Mutations in a nanobody against an Alistipes thioredoxin domain-containing protein

The target was a thioredoxin domain-containing protein from Alistipes: MKRLLLLVAAAAFAACGNNPRKTVADRQQDDCVEVLCFYGAKRCATCIAIETGVKEVVETDFAGQVGAGEVYFRIIDIAKPENEALADRYEVTWSALLLNKWRDGKETVTDLTQFAFANARTNPEQFKAELCAEIRKQLGE

The starting nanobody, numbered sequentially rather than by an antibody scheme, was: QLQLVESGGGLVQAGGSMRLSCAASRNIKGYNVGWHRQAPGKQRELVAKIEIDSTDYADSVKGRFTISRDNTKNTVYLQMNSLKVEDTAVYYCAAGVTVDEFEYWGQGTQVTVSS

Folding the sequences together gives this model.
Amino acid sequence: MKRLLLLVAAAAFAACGNNPRKTVADRQQDDCVEVLCFYGAKRCATCIAIETGVKEVVETDFAGQVGAGEVYFRIIDIAKPENEALADRYEVTWSALLLNKWRDGKETVTDLTQFAFANARTNPEQFKAELCAEIRKQLGE
Amino acid sequence: QLQLVESGGGLVQAGGSMRLSCAASRNIKGYNVGWHRQAPGKQRELVAKIEIDSTDYADSVKGRFTISRDNTKNTVYLQMNSLKVEDTAVYYCAAGVTVDEFEYWGQGTQVTVSS
Repeated sequence: MKRLLLLVAAAAFAACGNNPRKTVADRQQDDCVEVLCFYGAKRCATCIAIETGVKEVVETDFAGQVGAGEVYFRIIDIAKPENEALADRYEVTWSALLLNKWRDGKETVTDLTQFAFANARTNPEQFKAELCAEIRKQLGE
Repeated sequence: QLQLVESGGGLVQAGGSMRLSCAASRNIKGYNVGWHRQAPGKQRELVAKIEIDSTDYADSVKGRFTISRDNTKNTVYLQMNSLKVEDTAVYYCAAGVTVDEFEYWGQGTQVTVSS
């Protein structure tokens, strides 16, 4: 009867191979809105336009909130080993734009990636205006 | 318009300690902050930074230098212990919103470590 080998393999496999979340960033923040801009090893023109538009909105329209720790802007290269855990936490595998609202220790992620890709390069003033409005909505709600 | 002003530099004997301060012109709680240095004839290098949920140090200063911040005073600190002649440089305070980049820089303060 070879049933003994299956029990040992299952126990070892469960201890070692089934804890991917141990490599995920362990995060806690006070109430805020994080603007998370992820990019991969190769940055396209649209990726650059997204980063540029987001940076302008944050630095122009939210400078006070950044200073107060109510808004964060984070640009993250997912190809860097030190950023792997952060990318894994938000399930990001390529370029992305996320708003991450922290309220009472809980995260609520809003994925703006499709909106950003559709607008940041071709309609930059509309992109910035709508991004600004969404950040204000999340700060005020 | 964020302005950063370093202080606390000067002359110190090898093995000594020194604390640098960086006064910010406004609240910087949401900013990434760091210290860089530039030795004569060398490129500017990162010394220490606080970004997102982590604090990082250059290998050459680990265990000797400590970056900290006091958001109620809009101030960033660099505590430097066990100073070596190789630590002689102009030290710059930096802040920014982009990871691995700093948009705002102080004027620098000279640290000279004598043997």

All structures and binding outcomes described here were predicted by computation, and none came from an assay.

The first mutant put leucine in place of the binder's Tyr31, a CDR1 residue that rested against target Val66 and Gly67. The calculation strongly disfavored it. No reliable binding pose emerged, suggesting that a hydrophobic side chain alone could not replace tyrosine's flat ring and hydroxyl.

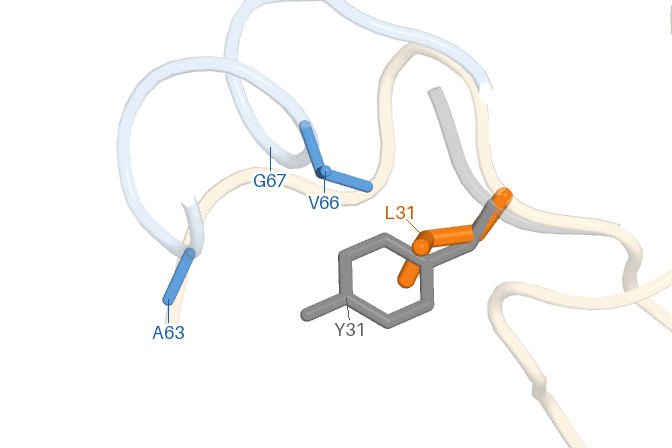
Leucine (orange) in place of Tyr31 (gray), overlaid on the parent's pose, with target Ala63, Val66 and Gly67 (blue). Here and below, any dashes link polar atoms that lie close in one sampled model; a bond that most other predictions lack is treated as absent in the text.

Valine was then tried in place of the same Tyr31, beside target Val66 and Gly67. The predicted effect was strongly negative. Again the binder could not be placed with confidence, perhaps because valine, like leucine, covered too little of this surface.

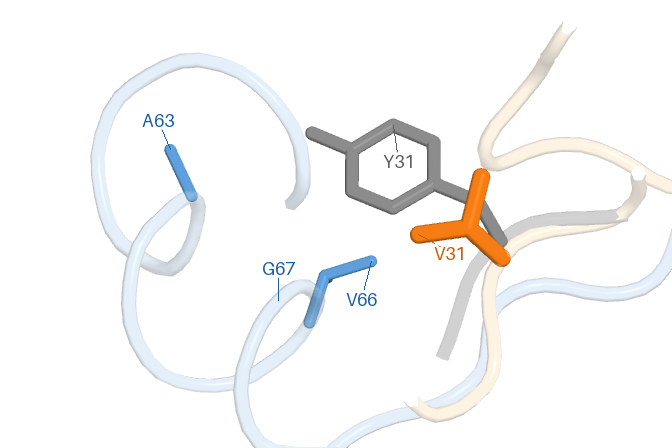
Valine in place of Tyr31, overlaid on the parent's pose, with target Ala63, Val66 and Gly67.

The next mutant had asparagine in place of Ile28 and tyrosine in place of Lys29. Ile28 only grazed target Gly67, whereas Lys29 formed a salt bridge with target Asp30, made a backbone hydrogen bond to Gly67, and lay against Ala68 and Gly69. The pair was heavily disfavored. It gave no dependable complex, plausibly through loss of the well-connected lysine, though neither mutation was tested alone.

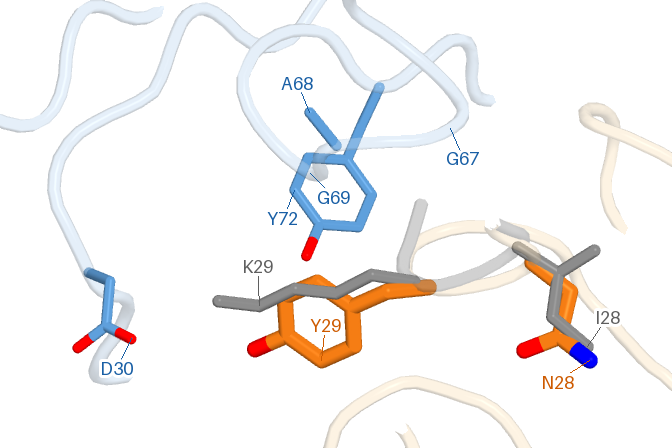
Asparagine and tyrosine in place of Ile28 and Lys29, overlaid on the parent's pose, with target Asp30, Gly67, Ala68 and Gly69.

Glycine in place of Asp53 in CDR2 came with leucine in place of Val97 in CDR3. Asp53 formed a salt bridge with target Arg27, and Val97 contacted target Glu59 and Phe73. The calculation returned a large negative effect, and the pose became uncertain. A lost charge pair, a looser loop or added bulk could each have contributed.

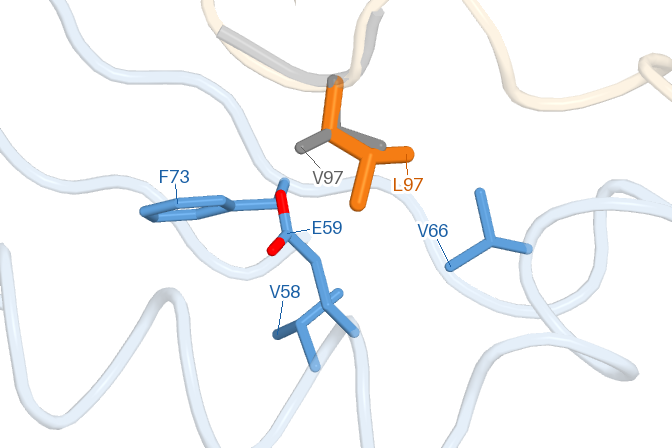
Leucine in place of Val97, overlaid on the parent's pose, with target Val58, Glu59, Val66 and Phe73.

Aspartate went in place of Glu101, a CDR3 residue with no consistent target contact. This mutant was favored and became the parent sequence. Asp101 lay against target Lys55 and formed a salt bridge with it, so the shorter side chain probably positioned the same charge better. Elsewhere, binder Ile52 gained contact with target Tyr72, and binder Thr98 with target Lys55 and Phe73, while binder Asp100 lost its salt bridge to target Lys80.

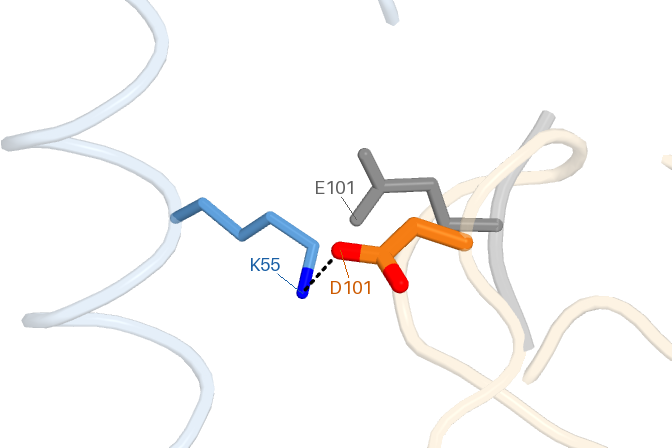
Aspartate in place of Glu101, with the earlier binder overlaid on the new pose beside target Lys55.

Another mutant carried leucine in place of Arg26 and glutamine in place of Thr98. Arg26 hydrogen-bonded to the backbone of target Ala63, and Thr98 sat against target Lys55, Phe73 and Ile75. Together they were strongly disfavored. Leu26 made no lasting contact, while Gln98 kept threonine's partners. The missing hydrogen bond may have mattered, but so may the fit of the longer glutamine.

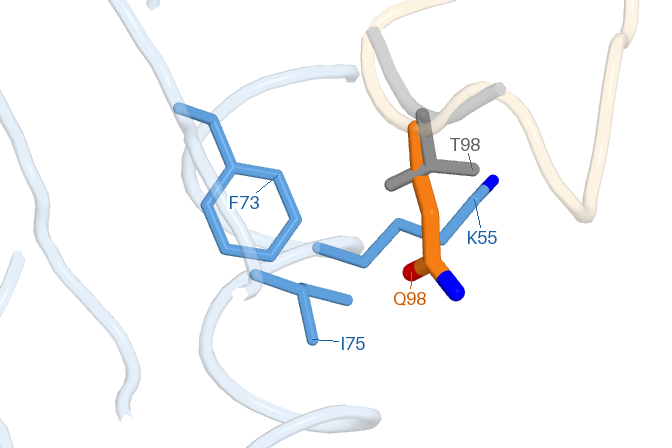
Glutamine in place of Thr98, with target Lys55, Phe73 and Ile75.

Glutamine in place of Ile28 was combined with tyrosine in place of Asp53. In this parent, the old residues only brushed target Gly67 and Arg74, respectively. The predicted effect was sharply negative, and no convincing pose remained. Such light contacts did not explain so large a loss.

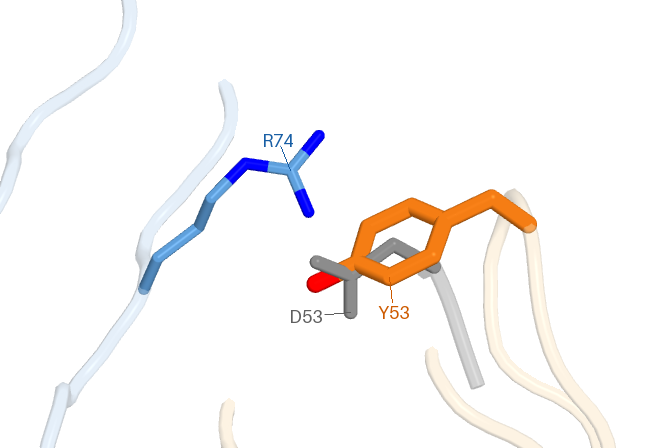
Tyrosine in place of Asp53, with target Arg74.

Next came glycine in place of Ile52, which leaned on target Tyr72 and Arg74. The calculation disfavored this by a wide margin and found no trustworthy pose. Removing the side chain likely cost packing against the target's strand and made CDR2 more flexible.

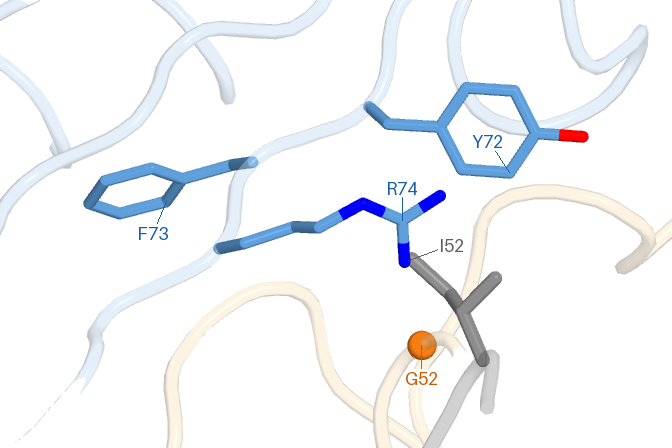
Glycine in place of Ile52, with target Tyr72, Phe73 and Arg74.

In CDR1, glutamate went in place of Asn27 and phenylalanine in place of Gly30. Asn27 touched target Gly67, and Gly30 shared a backbone hydrogen bond with target Val66. This mutant was strongly disfavored, with no well-defined complex. A ring may not have fitted where the backbones met, although the glutamate could also have contributed.

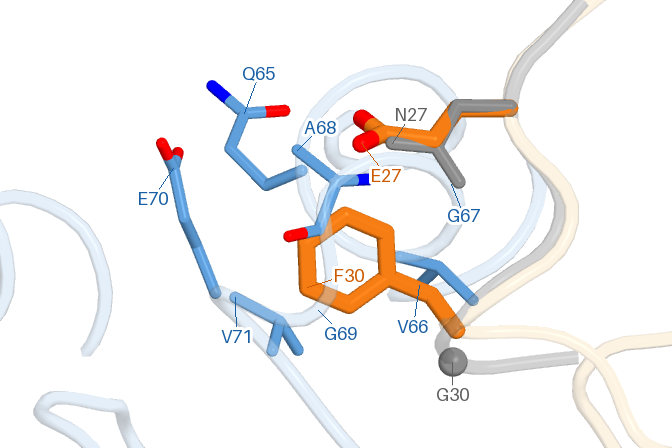
Glutamate and phenylalanine in place of Asn27 and Gly30, overlaid on the parent's pose, with target Gln65 through Val71.

Tyrosine was put in place of Glu51, a CDR2 residue in marginal contact with target Ile75. The predicted effect was positive, and the mutation joined Asp101 in the parent sequence. Tyr51 hydrogen-bonded to the backbone of target Phe73. Binder Thr98 also gained a hydrogen bond to that backbone, while losing contact with target Lys55. The rigid ring probably held its hydroxyl within reach of the strand's exposed backbone.

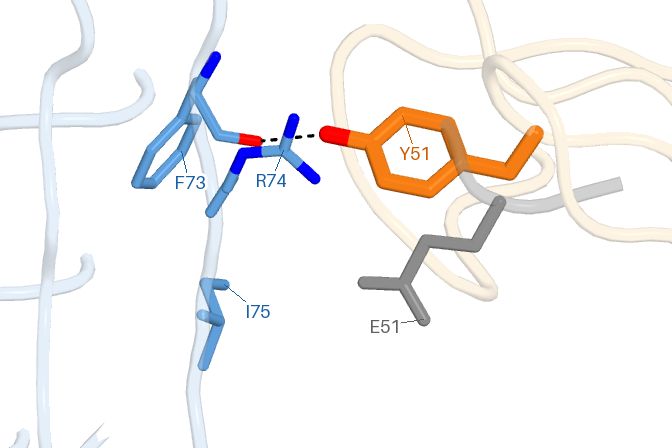
Tyrosine in place of Glu51, with target Phe73, Arg74 and Ile75.

Leucine in place of Val97 was then tested alone, in a parent where the valine contacted target Val58 and Glu59. The calculation disfavored it. Leu97 kept both contacts and also reached target Val66, so touching more residues did not mean a better design. The compact valine may simply have fitted this helix more comfortably.

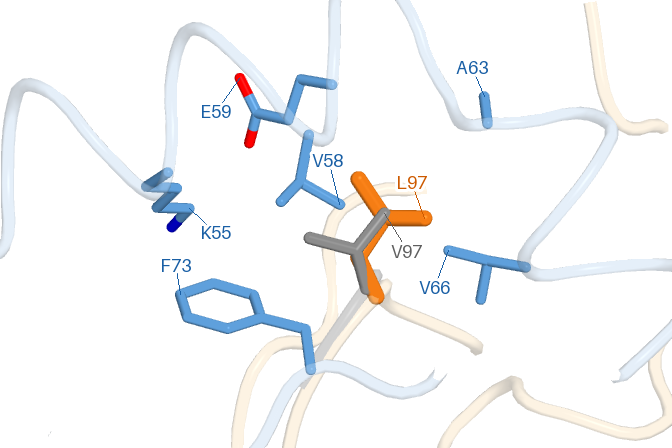
Leucine in place of Val97, with target Val58, Glu59, Val66 and their neighbors.

Aspartate in place of Asn27 was paired with serine in place of Glu103. Asn27 lay against target Gly67, while Glu103 formed a salt bridge with target Lys55 but sat near the like charge of target Glu59. The pair was favored, and both mutations entered the parent sequence. Asp27 still touched Gly67, and Ser103 hydrogen-bonded to Lys55. Serine plausibly eased repulsion while keeping a polar link, though its share could not be separated from that of Asp27.

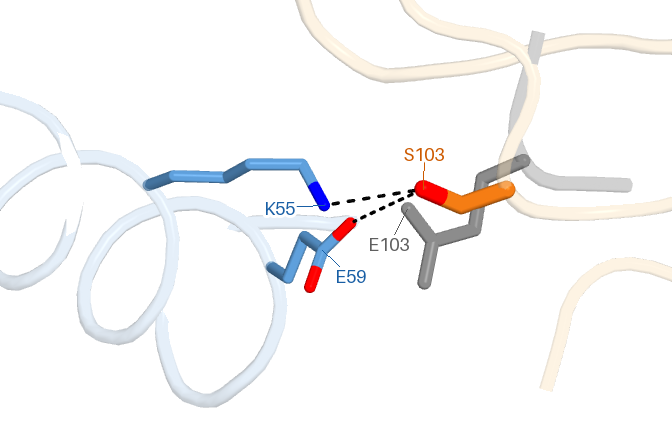
Serine in place of Glu103, with target Lys55 and Glu59.

Histidine went in place of Gly30, whose backbone was hydrogen-bonded to that of target Val66. A large negative effect was predicted, and the binder had no secure pose. As with the phenylalanine-containing mutant, this suggested either little room for a side chain or a backbone shape that needed glycine.

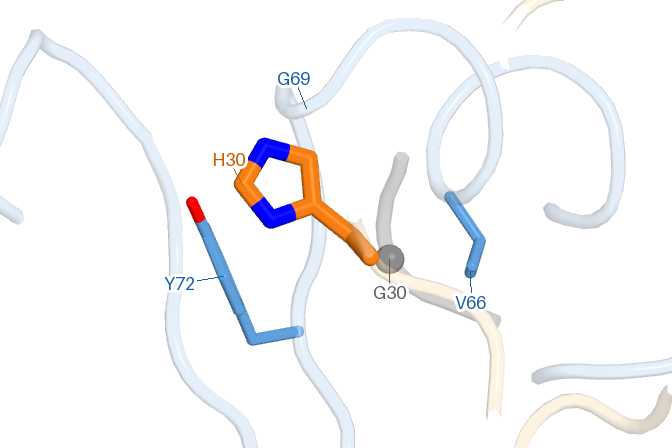
Histidine in place of Gly30, with target Val66, Gly69 and Tyr72.

Arginine was tried in place of Tyr104, a CDR3 residue that only skimmed target Glu59. The mutant was heavily disfavored. The binder adopted a different pose, in which Arg104 formed a salt bridge with target Glu130. Tyrosine may have supported the shape of CDR3, since its slight target contact did not account for the result.

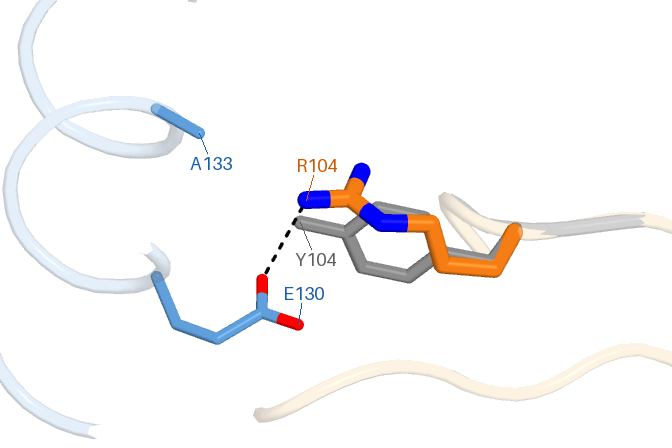
Arginine in place of Tyr104, with the earlier binder overlaid on the new pose beside target Glu130 and Ala133.

Tyrosine in place of Val99 changed a CDR3 residue that lightly touched target Ile75. The predicted effect was essentially neutral, and the parent sequence was kept. Tyr99 made no persistent contact, suggesting that this side chain contributed little to the interface.

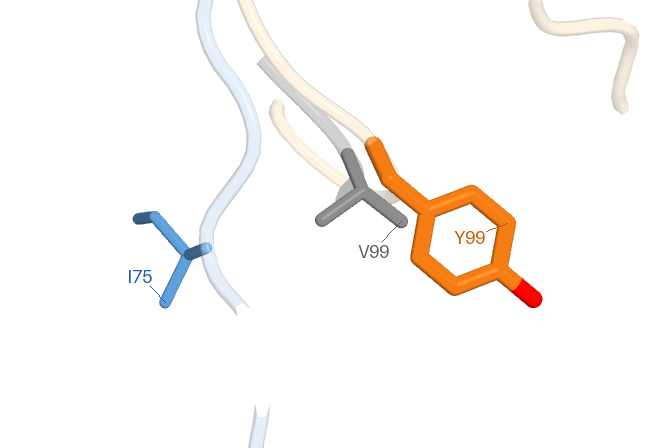
Tyrosine in place of Val99, with target Ile75.

Isoleucine in place of Asp27 came with serine in place of Thr98. Asp27 contacted target Gly67, while Thr98 hydrogen-bonded to the backbone of target Phe73 and rested on Phe73 and Ile75. The predicted effect was negative. Both new residues kept the packing contacts, but Ser98 lacked the hydrogen bond, and binder Lys29 lost contact with target Gly69. Threonine's methyl group may have helped orient its hydroxyl, although either mutation could have caused the decline.

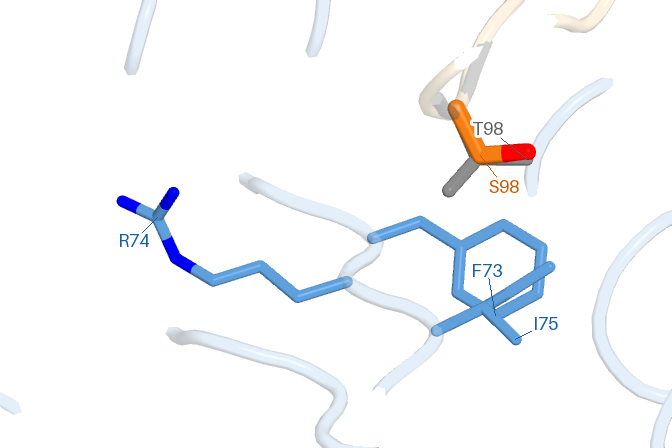
Serine in place of Thr98, with target Phe73, Arg74 and Ile75.

The best design, strongly favored over the start by the calculation, carried aspartate in place of Asn27, tyrosine in place of Glu51, aspartate in place of Glu101 and serine in place of Glu103. Its sequence was: QLQLVESGGGLVQAGGSMRLSCAASRDIKGYNVGWHRQAPGKQRELVAKIYIDSTDYADSVKGRFTISRDNTKNTVYLQMNSLKVEDTAVYYCAAGVTVDDFSYWGQGTQVTVSS

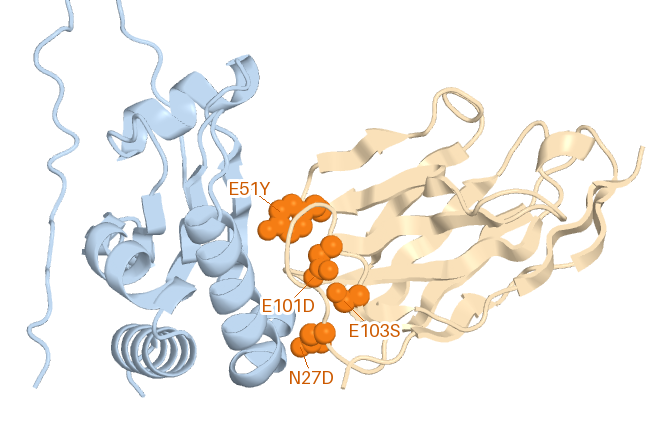
The final complex, with the target pale blue, the binder pale orange, and side chains that differ from the start as orange spheres.

Against this target, the predictions favored a CDR1 lying close along the helix end at target Val66 and Gly67. Binder Lys29 and Gly30 supplied backbone hydrogen bonds there, while Tyr31 added aromatic packing and a hydrogen bond to the backbone of target Ala63. Along the target strand from Tyr72 to Ile75, they favored hydroxyl groups able to reach the backbone, from binder Tyr51 and Thr98, beside the hydrophobic Ile52. At target Lys55, Val58 and Glu59, they favored a compact binder Val97, a short acid at position 101 and, as part of a double mutation, a neutral polar Ser103. Even Asp101 ended up near target Glu59, so an acid serving Lys55 risked some repulsion.

The predictions argued against bulk at binder position 30, smaller aliphatic residues at 31, glycine at 52, leucine at 97 and arginine at 104. Replacing binder Arg26, Ile28, Lys29, Asp53 or Thr98 was also disfavored, but only double mutants tested those positions, so the case for keeping each one was less certain.